The surface this antibody Fv covered on its target, a bacterial DUF3303 domain-containing protein, was a largely hydrophobic patch where a helix lay beside β-strands. Every structure and outcome described here was computed, and none has been checked by experiment.

Target sequence: MRFITTFKKTKECSFGSWLKLVDDLKPHMQKNGLKLIVATETEDGTRIYDIAEAETMEGITAFMSDPEVIRMRQEAGVDTDSQEVVSAVSEYHIFQN

Starting Fv: VH: QVQLQQSGPRLVRPSQTLSLTCAISGDPIYVFPTSWSWIRQSPSRGLEWLGRTGRKRGEKNDYAVSVKSRITVNPDTSRNQFTLQLNSVTPEDTALYYCARLFQFLPDIISYFDYWGQGTLVTVSS VL: QSALTQPASVSGSPGQSITISCTGTSSDIGRYNAVSWYQQHPDKAPKVLLYEVSQRLSGVSSRFSGSKSGNTASLTISGLQAEDQADYHCSSYASGNTWVFGGGTKLTVL

Predicted starting complex, target first:
Amino acid sequence: MRFITTFKKTKECSFGSWLKLVDDLKPHMQKNGLKLIVATETEDGTRIYDIAEAETMEGITAFMSDPEVIRMRQEAGVDTDSQEVVSAVSEYHIFQN
Amino acid sequence: QVQLQQSGPRLVRPSQTLSLTCAISGDPIYVFPTSWSWIRQSPSRGLEWLGRTGRKRGEKNDYAVSVKSRITVNPDTSRNQFTLQLNSVTPEDTALYYCARLFQFLPDIISYFDYWGQGTLVTVSS
Amino acid sequence: QSALTQPASVSGSPGQSITISCTGTSSDIGRYNAVSWYQQHPDKAPKVLLYEVSQRLSGVSSRFSGSKSGNTASLTISGLQAEDQADYHCSSYASGNTWVFGGGTKLTVL
């Protein structure tokens, strides 16, 4: 299952810092059958959009409700209350120019 | 593991307020993409959704039209629990009351009730 | 008086297939693909089987399948087993950010 998701973050949480958070979260994502495909940041630095994959809905719940995951995201400057799903999607392509 | 534990009185007099509490373990009350609902069950009406909390602090609750003038659902983050208050009850409010987690990952596409409390049979009689 | 209409009871023999209908309106089942199905054994809380009309939760047998046409959703149980004897409930997202349930169907396995 694949989705476009979005959430807010502080400007102080640079995109590079957010990528470090994603790397630190990797064991938690792998445990719950989740992975990120692509991410981008809005021009004002306050929002991330990403394409994520999930093996199960139960894995999404387990990841999002894990107290350690919540703490890590919030400490990095993510507004966890702003989390949304924009759409379910079927295909993506990454252009290598 | 998410677990929901209900408590509250089982007998309520007509015209009084029905009050129930649902204690949540294994999940914070505000976490994407969940909210928390009260659902009741009777032989004549089957399952009936009554209302839900918002998904985040400051988001308003939603209630079924049939009860919205009488119902309040109150989240309590400090105790990680939520309550039902149903005012001005009648014998028609006699039912088995459940609290449940509402998973709503995509607002109008992927939503379902995946964890339920044990149920509380509430009788409204004089 | 449930918002969604289900038959009060259905029955089948072990190994047969049965179908339970759930009929709503253009404000719920007819508008949204947000139908879920619940199994409830006596004295137990309901357990979700399907969401999004036809998607199974983890651990739910492939004998359970779902479909929808117009305002009517259907739950089909193939290879009927004794433990399938239970009440079955449908639910749908409805306009106004609400949820509605069917009246329930008692399945008897003969």
């Amino acid at each position: 299952m694949r989705f476009i998701t979005t959430f807010k973050k502080t400007k102080e949480c640079s995109f590079g810092s957010w990528l470090k958070l994603v790397d630190d979260l990797k064991p938690h994502m792998q445990k719950n059958g989740l992975k990120l495909i692509v991410a981008t940041e809005t021009e004002d630095g306050t929002r991330i959009y990403d394409i994520a994959e999930a093996e199960t809905m139960e894995g999404i719940t387990a990841f999002m409700s894990d107290p350690e995951v919540i703490r890590m995201r919030q400490e990095a400057g993510v507004d966890t209350d702003s989390q949304e799903v924009v759409s379910a999607v079927s295909e993506y392509h990454i252009f290598q120019n | 593991q998410v677990q929901l534990q209900q408590s509250g009185p089982r007998l309520v007099r007509p015209s009084q307020t029905l009050s129930l509490t649902c204690a949540i373990s294994g999940d914070p009350i505000y976490v994407f993409p969940t909210s928390w609902s009260w659902i009741r069950q009777s032989p004549s009406r089957g399952l009936e959704w009554l209302g839900r909390t918002g998904r985040k602090r400051g988001e308003k609750n939603d209630y079924a039209v049939s009860v919205k003038s009488r119902i309040t659902v109150n989240p309590d983050t400090s105790r990680n629990q939520f309550t039902l208050q149903l005012n001005s009850v009648t014998p028609e409010d006699t039912a088995l009351y459940y609290c449940a987690r509402l998973f709503q990952f995509l607002p109008d596409i992927i939503s379902y009730f995946d964890y339920w409390g044990q149920g509380t049979l509430v009788t409204v009689s004089s | 008086q449930s918002a969604l209409t289900q038959p009060a009871s259905v029955s089948g023999s072990p190994g047969q297939s049965i179908t339970i209908s759930c009929t709503g309106t253009s404000s719920d089942i007819g508008r949204y693909n947000a139908v879920s199905w619940y199994q409830q054994h006596p004295d137990k809380a309901p357990k979700v089987l399907l969401y999004e009309v036809s998607q199974r939760l983890s651990g739910v047998s492939s004998r359970f399948s779902g479909s929808k046409s117009g305002n009517t959703a259907s739950l089909t149980i193939s290879g009927l087993q004794a433990e399938d004897q239970a009440d079955y409930h449908c639910s749908s997202y409805a306009s106004g950010n609400t949820w509605v349930f069917g009246g329930g169907t008692k399945l008897t396995v003969l």

Numbering runs sequentially along each chain and follows no antibody scheme. At the start, heavy-chain CDR-H1 lay against target Met64 and Ser65 on the helix and reached across to Gln83, Glu84 and Val85. CDR-H3 covered target Phe3, Met57, Ile60, Thr61, Val85 and Ser87, while the light chain met target Met57 and Glu58.

## Heavy-chain P28Y

The P28Y mutation in CDR-H1 was computed to be favorable and gave the new working design. The proline had rested on target Ser65, whereas the tyrosine reached Pro67 and Ile70, nonpolar partners well suited to an aromatic ring. Heavy-chain Phe103 also picked up target Thr61. These gains apparently outweighed the loss of heavy-chain Asp27's hydrogen bond to target Ser65 and of heavy-chain Phe32's contact with target Met64.

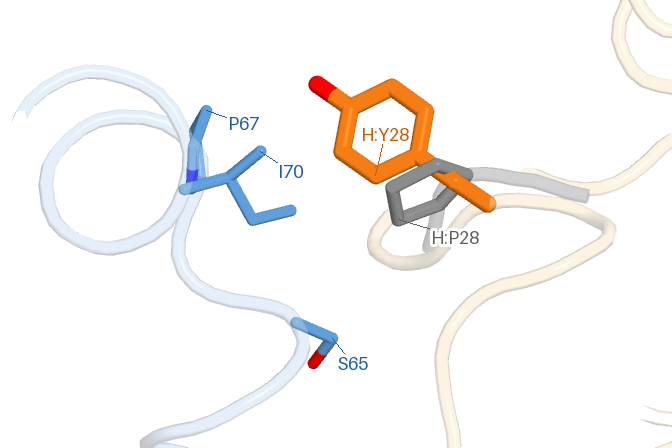
Heavy-chain P28Y, with the old side chain gray, the new one orange, and target Ser65, Pro67 and Ile70 blue. Dashes in these pictures mark polar contacts in a single prediction; the text follows the consensus of the predictions, so the two can differ.

## Heavy-chain Y28S

Y28S ranked far worse than the working design. Where the tyrosine had lain against target Pro67 and Ile70, serine left the complex without a reliable predicted arrangement. It was probably too short and polar to replace the ring, and it lacked the original proline's rigidity.

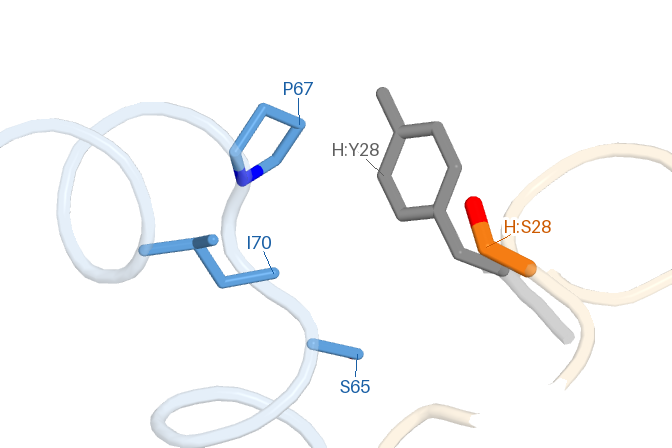
Heavy-chain Y28S beside target Ser65, Pro67 and Ile70.

## Heavy-chain R57K

In CDR-H2, R57K was predicted to be harmless but no improvement, so arginine stayed. The arginine had leaned on target Asp81 and formed a salt bridge with it, while lysine only grazed it. Light-chain Ser58 gained a hydrogen bond to target Glu58. Either that compensated, or the salt bridge was worth little.

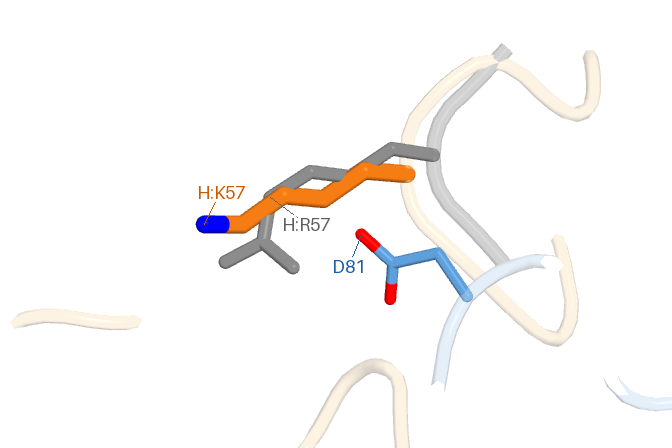
Heavy-chain R57K with target Asp81.

## Heavy-chain G26Q

G26Q left the ranking essentially unchanged and was not kept. This CDR-H1 glycine had just brushed target Ser65, and glutamine found no lasting partner, suggesting a position too peripheral to use the longer side chain.

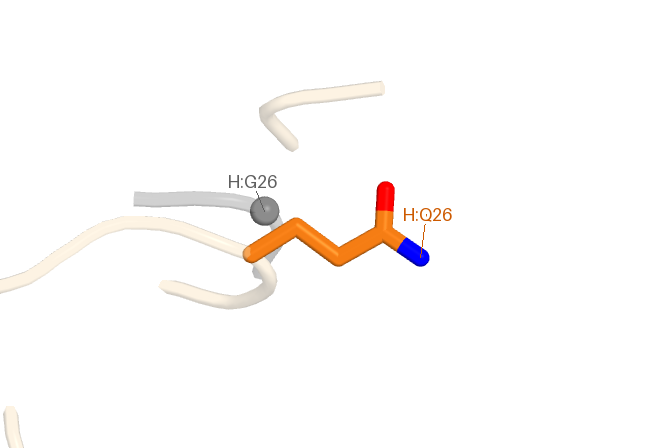
Heavy-chain G26Q, with no target residue near enough to draw.

## Heavy-chain Y28V

Y28V was predicted to destabilize the complex severely. Without the tyrosine against target Pro67 and Ile70, the Fv could not be placed with confidence. Hydrophobicity alone therefore seemed insufficient, perhaps because a short, branched side chain could not reach that patch.

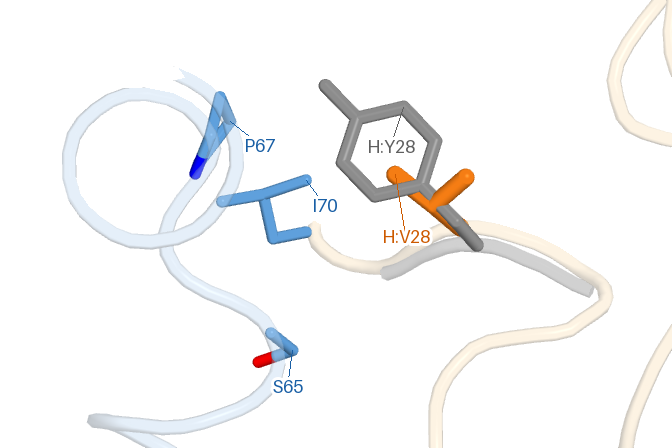
Heavy-chain Y28V near target Ser65, Pro67 and Ile70.

## Heavy-chain F32S

The F32S design was computed to be strongly unfavorable. The CDR-H1 phenylalanine had stretched along target Gln83, Glu84 and Val85, and with serine no dependable binding mode emerged. A broad ring can cover both backbone and side chains along a strand, a job that a small hydroxyl side chain presumably could not do.

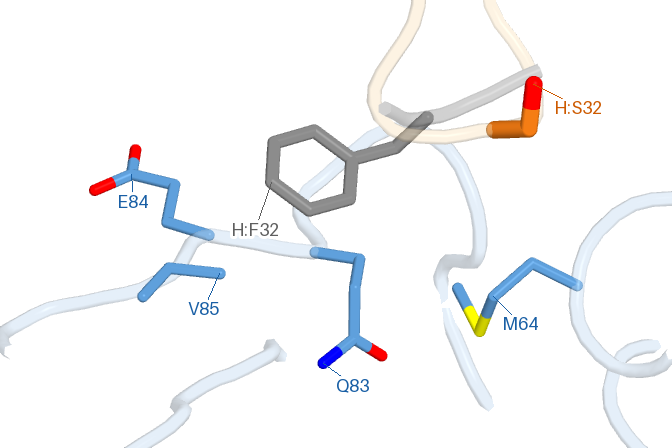
Heavy-chain F32S with target Met64, Gln83, Glu84 and Val85.

## Heavy-chain T34L

T34L ranked better and joined P28Y in the working design. Threonine had skimmed target Thr61, and leucine made only light contact with Thr61 and Ser65. The clearer changes lay elsewhere in CDR-H1: heavy-chain Asp27 recovered its hydrogen bond to target Ser65, and heavy-chain Phe32 returned to target Met64. Leucine may thus have helped mainly by seating the loop.

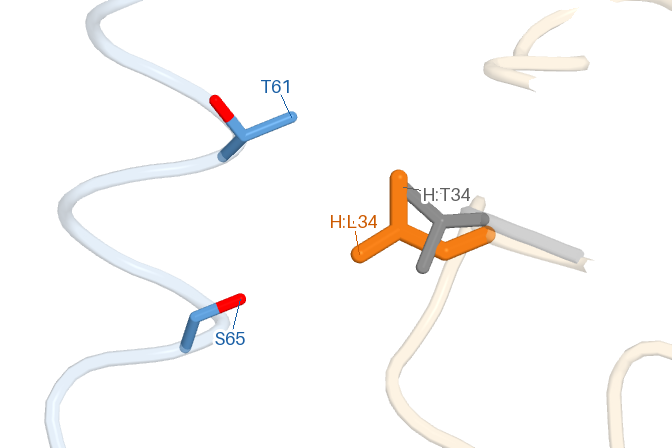
Heavy-chain T34L beside target Thr61 and Ser65.

## Heavy-chain F105W

F105W, in CDR-H3, was computed to be neutral and was not carried forward. Tryptophan kept the phenylalanine's contacts with target Phe3, Ile60 and Val85 and added Thr5. Heavy-chain Lys56 gained a hydrogen bond to the target Gln83 backbone, heavy-chain Arg57 settled against target Asp81, and heavy-chain Val31 reached target Ile70. However, heavy-chain Val31 and Phe32 both left target Met64, so the larger ring seemed to redistribute contact without net benefit.

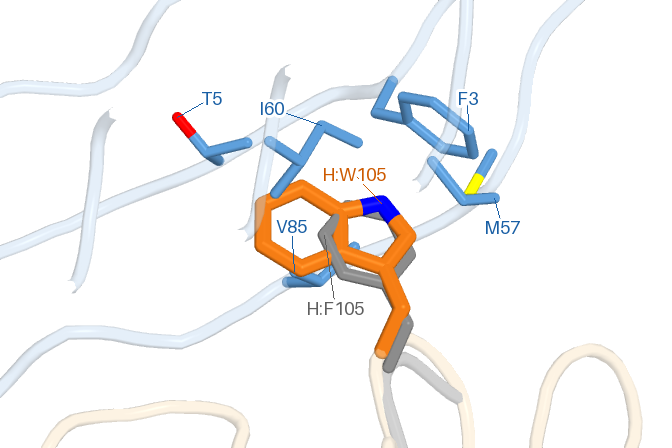
Heavy-chain F105W among target Phe3, Thr5, Met57, Ile60 and Val85.

## Heavy-chain Y28H

Y28H was predicted to be harmful. Tyrosine rested on target Pro67 in the working design, whereas histidine held no consistent contact with the target. Its smaller, more polar ring was probably a poorer match for the proline's nonpolar face.

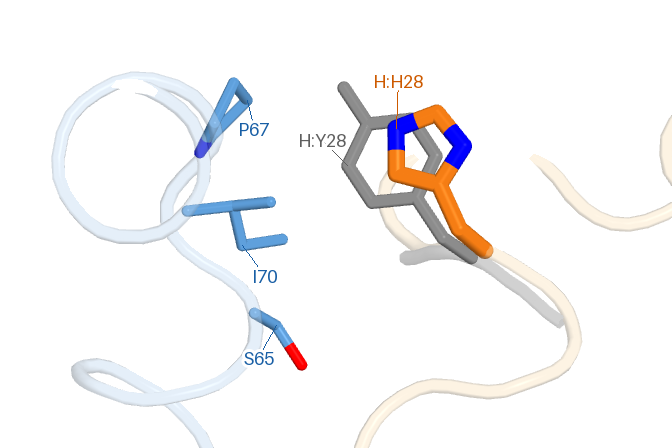
Heavy-chain Y28H with target Ser65, Pro67 and Ile70.

## Heavy-chain R101Y

With R101Y, the design ranked far worse. The arginine, at the base of CDR-H3, had lain against target Thr61, and the tyrosine complex was too uncertain to interpret. A rigid ring may not have fitted where a flexible chain did, or the arginine may have supported the loop itself.

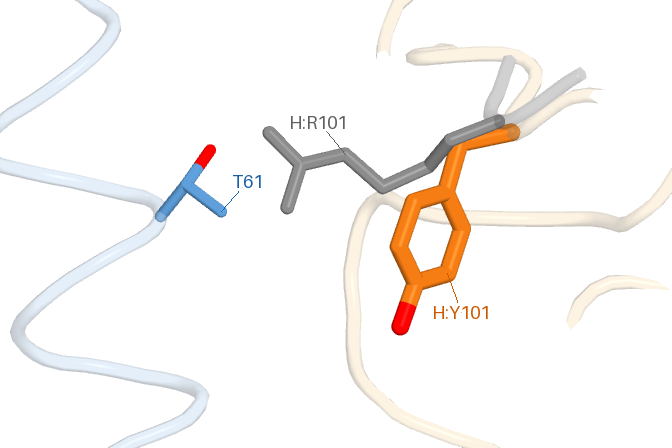
Heavy-chain R101Y next to target Thr61.

## Heavy-chain R57H

R57H made no appreciable difference to the ranking, and arginine again remained. Histidine replaced the salt bridge to target Asp81 with a hydrogen bond and close contact to the same residue. Together with the lysine result, this suggested that the ion pair was dispensable.

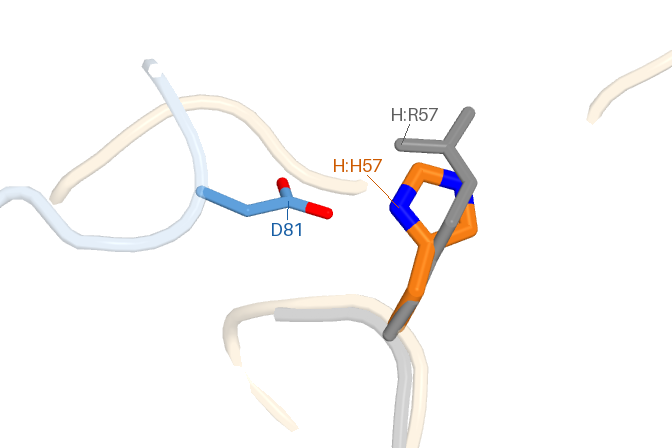
Heavy-chain R57H beside target Asp81.

## Heavy-chain Y112A

Y112A was predicted to be harmless, with no gain, and was not adopted. This CDR-H3 tyrosine had only a glancing contact with target Met57, and alanine made none that persisted. Heavy-chain Val31 traded target Ser65 for Ile70, heavy-chain Pro33 replaced heavy-chain Phe32 on target Met64, and heavy-chain Lys56 hydrogen-bonded to the target Gln83 backbone. The ring apparently contributed little that these adjustments could not cover.

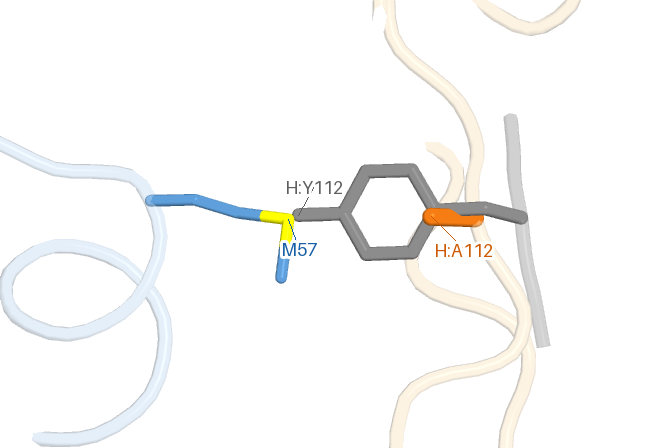
Heavy-chain Y112A with target Met57.

## Heavy-chain P107G

P107G was computed to be highly unfavorable. Neither proline nor glycine kept up any contact with the target, so the contacts did not explain the result. One possibility is that proline held CDR-H3 in a shape that presented its hydrophobic neighbors, and glycine let the loop slacken.

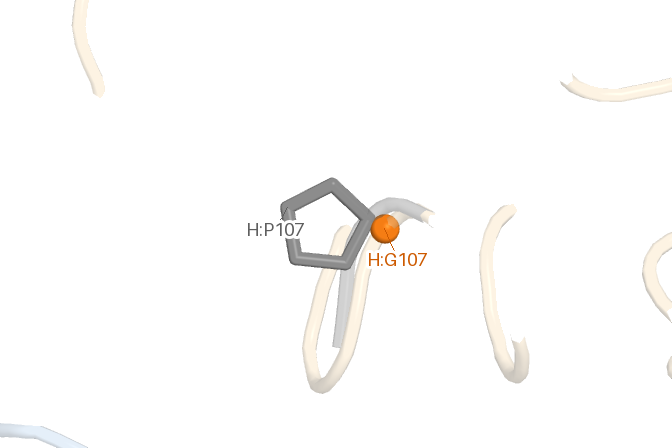
Heavy-chain P107G, with no target residue close enough to be shown.

## Heavy-chain L34E

The L34E mutation was predicted to destabilize the complex greatly. Leucine had sat lightly against target Thr61 and Ser65, and glutamate yielded no trustworthy placement of the Fv. Since both threonine and leucine were accommodated, the likely problem was a charge in a partly enclosed spot.

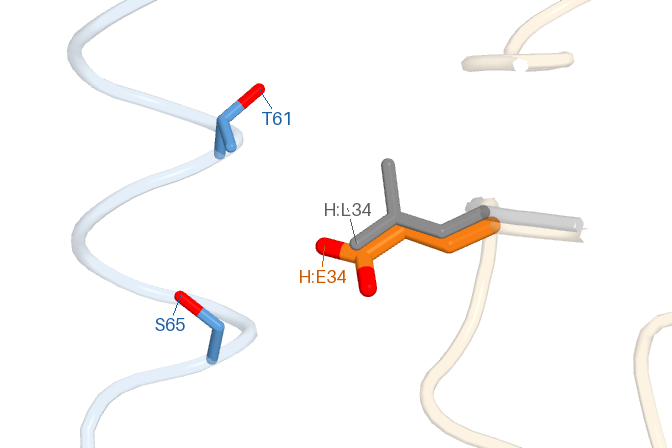
Heavy-chain L34E near target Thr61 and Ser65.

## Heavy-chain F103N

F103N was predicted to be helpful, and the working design became P28Y+T34L+F103N. The phenylalanine had pressed on target Met57 and Thr61, which asparagine merely brushed. Its CDR-H3 neighbors gained contacts, however: heavy-chain Phe105 with target Met57, and heavy-chain Ile110 with target Phe3. Removing a bulky ring may have let the rest of the loop settle onto the hydrophobic surface.

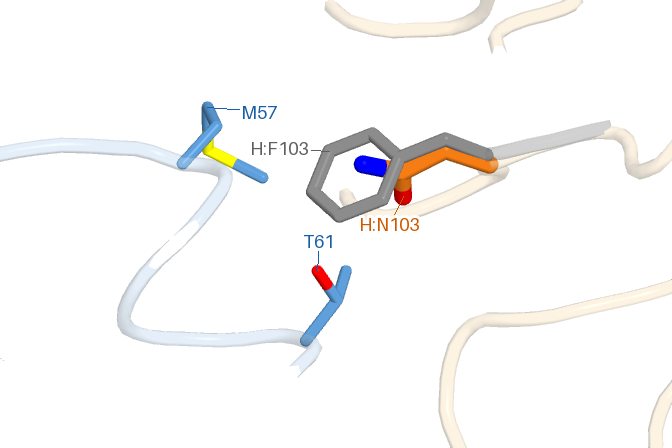
Heavy-chain F103N with target Met57 and Thr61.

## Heavy-chain V31L

V31L ranked far worse than the working design. Valine had fitted against target Met64 and Ser65, whereas leucine kept Ser65 but exchanged Met64 for Ile70. That exchange alone hardly explained so large a drop, since a similar one had accompanied the neutral F105W. The longer side chain may have crowded CDR-H1 against the helix.

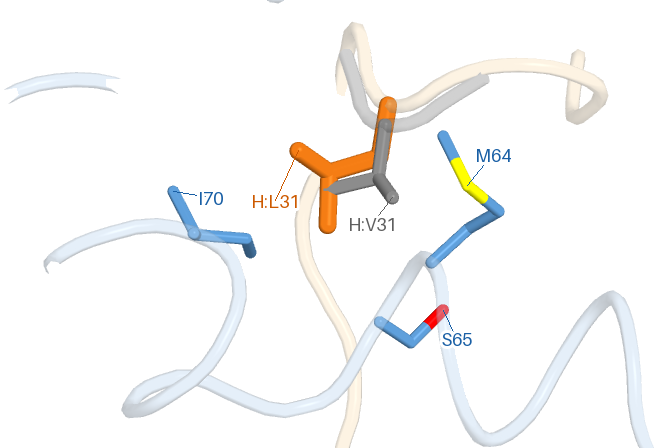
Heavy-chain V31L beside target Met64, Ser65 and Ile70.

## Heavy-chain K56N

K56N, in CDR-H2, was computed to be unfavorable. Lysine had scarcely reached target Asp81, while asparagine lay against it and hydrogen-bonded to its backbone. Heavy-chain Val31 also slid from target Met64 to Ile70. The cause was unclear, but losing a positive charge near the aspartate may have cost more than the new bond returned.

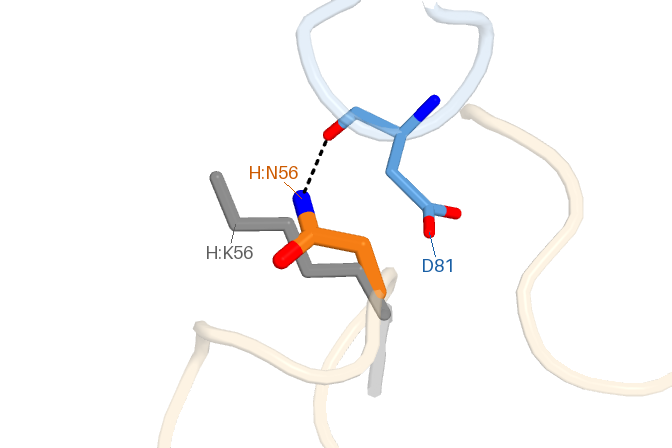
Heavy-chain K56N with target Asp81.

## The final design and the target's preferences

The best design carried heavy-chain P28Y+T34L+F103N. It ranked far better than the start, and its interface was predicted with confidence.

Final Fv: VH: QVQLQQSGPRLVRPSQTLSLTCAISGDYIYVFPLSWSWIRQSPSRGLEWLGRTGRKRGEKNDYAVSVKSRITVNPDTSRNQFTLQLNSVTPEDTALYYCARLNQFLPDIISYFDYWGQGTLVTVSS VL: QSALTQPASVSGSPGQSITISCTGTSSDIGRYNAVSWYQQHPDKAPKVLLYEVSQRLSGVSSRFSGSKSGNTASLTISGLQAEDQADYHCSSYASGNTWVFGGGTKLTVL

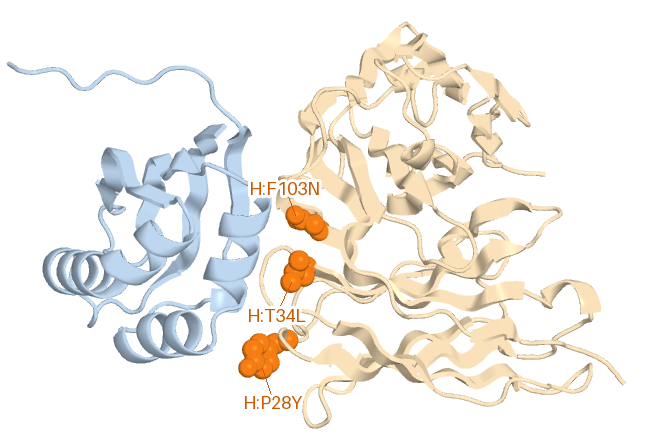
The whole final complex, with the target pale blue, the binder pale orange, and side chains that differ from the start as orange spheres.

The predictions favored a mostly nonpolar interface carried by CDR-H1 and CDR-H3. In CDR-H1 they called for heavy-chain Tyr28 reaching target Pro67, a compact heavy-chain Val31 on target Met64 and Ser65, and an aromatic heavy-chain Phe32 spanning target Met64 and Gln83 to Val85. Heavy-chain position 34 did best with an uncharged leucine.

In CDR-H3, heavy-chain Phe105, Leu106 and Ile110 covered the patch formed by target Phe3, Met57, Ile60 and Val85. Tryptophan served about as well as phenylalanine at heavy-chain position 105, while the smaller asparagine was preferred at 103. Heavy-chain Arg101 and Pro107 appeared worth preserving, though each was tested against only one replacement.

Around this core, heavy-chain Asp27 hydrogen-bonded to target Ser65, light-chain Tyr51 rested on target Met57, and light-chain Ser58 made a backbone hydrogen bond to target Glu58, but none was varied. Heavy-chain positions 26, 57 and 112 tolerated the mutations tried.

On the heavy chain, the predictions argued against smaller side chains at 28 and 32, a longer one at 31, a negative charge at 34, asparagine at 56, tyrosine at 101 and glycine at 107. Overall, they favored well-seated loops with closely fitted hydrophobic side chains over additional polar contacts around target Asp81.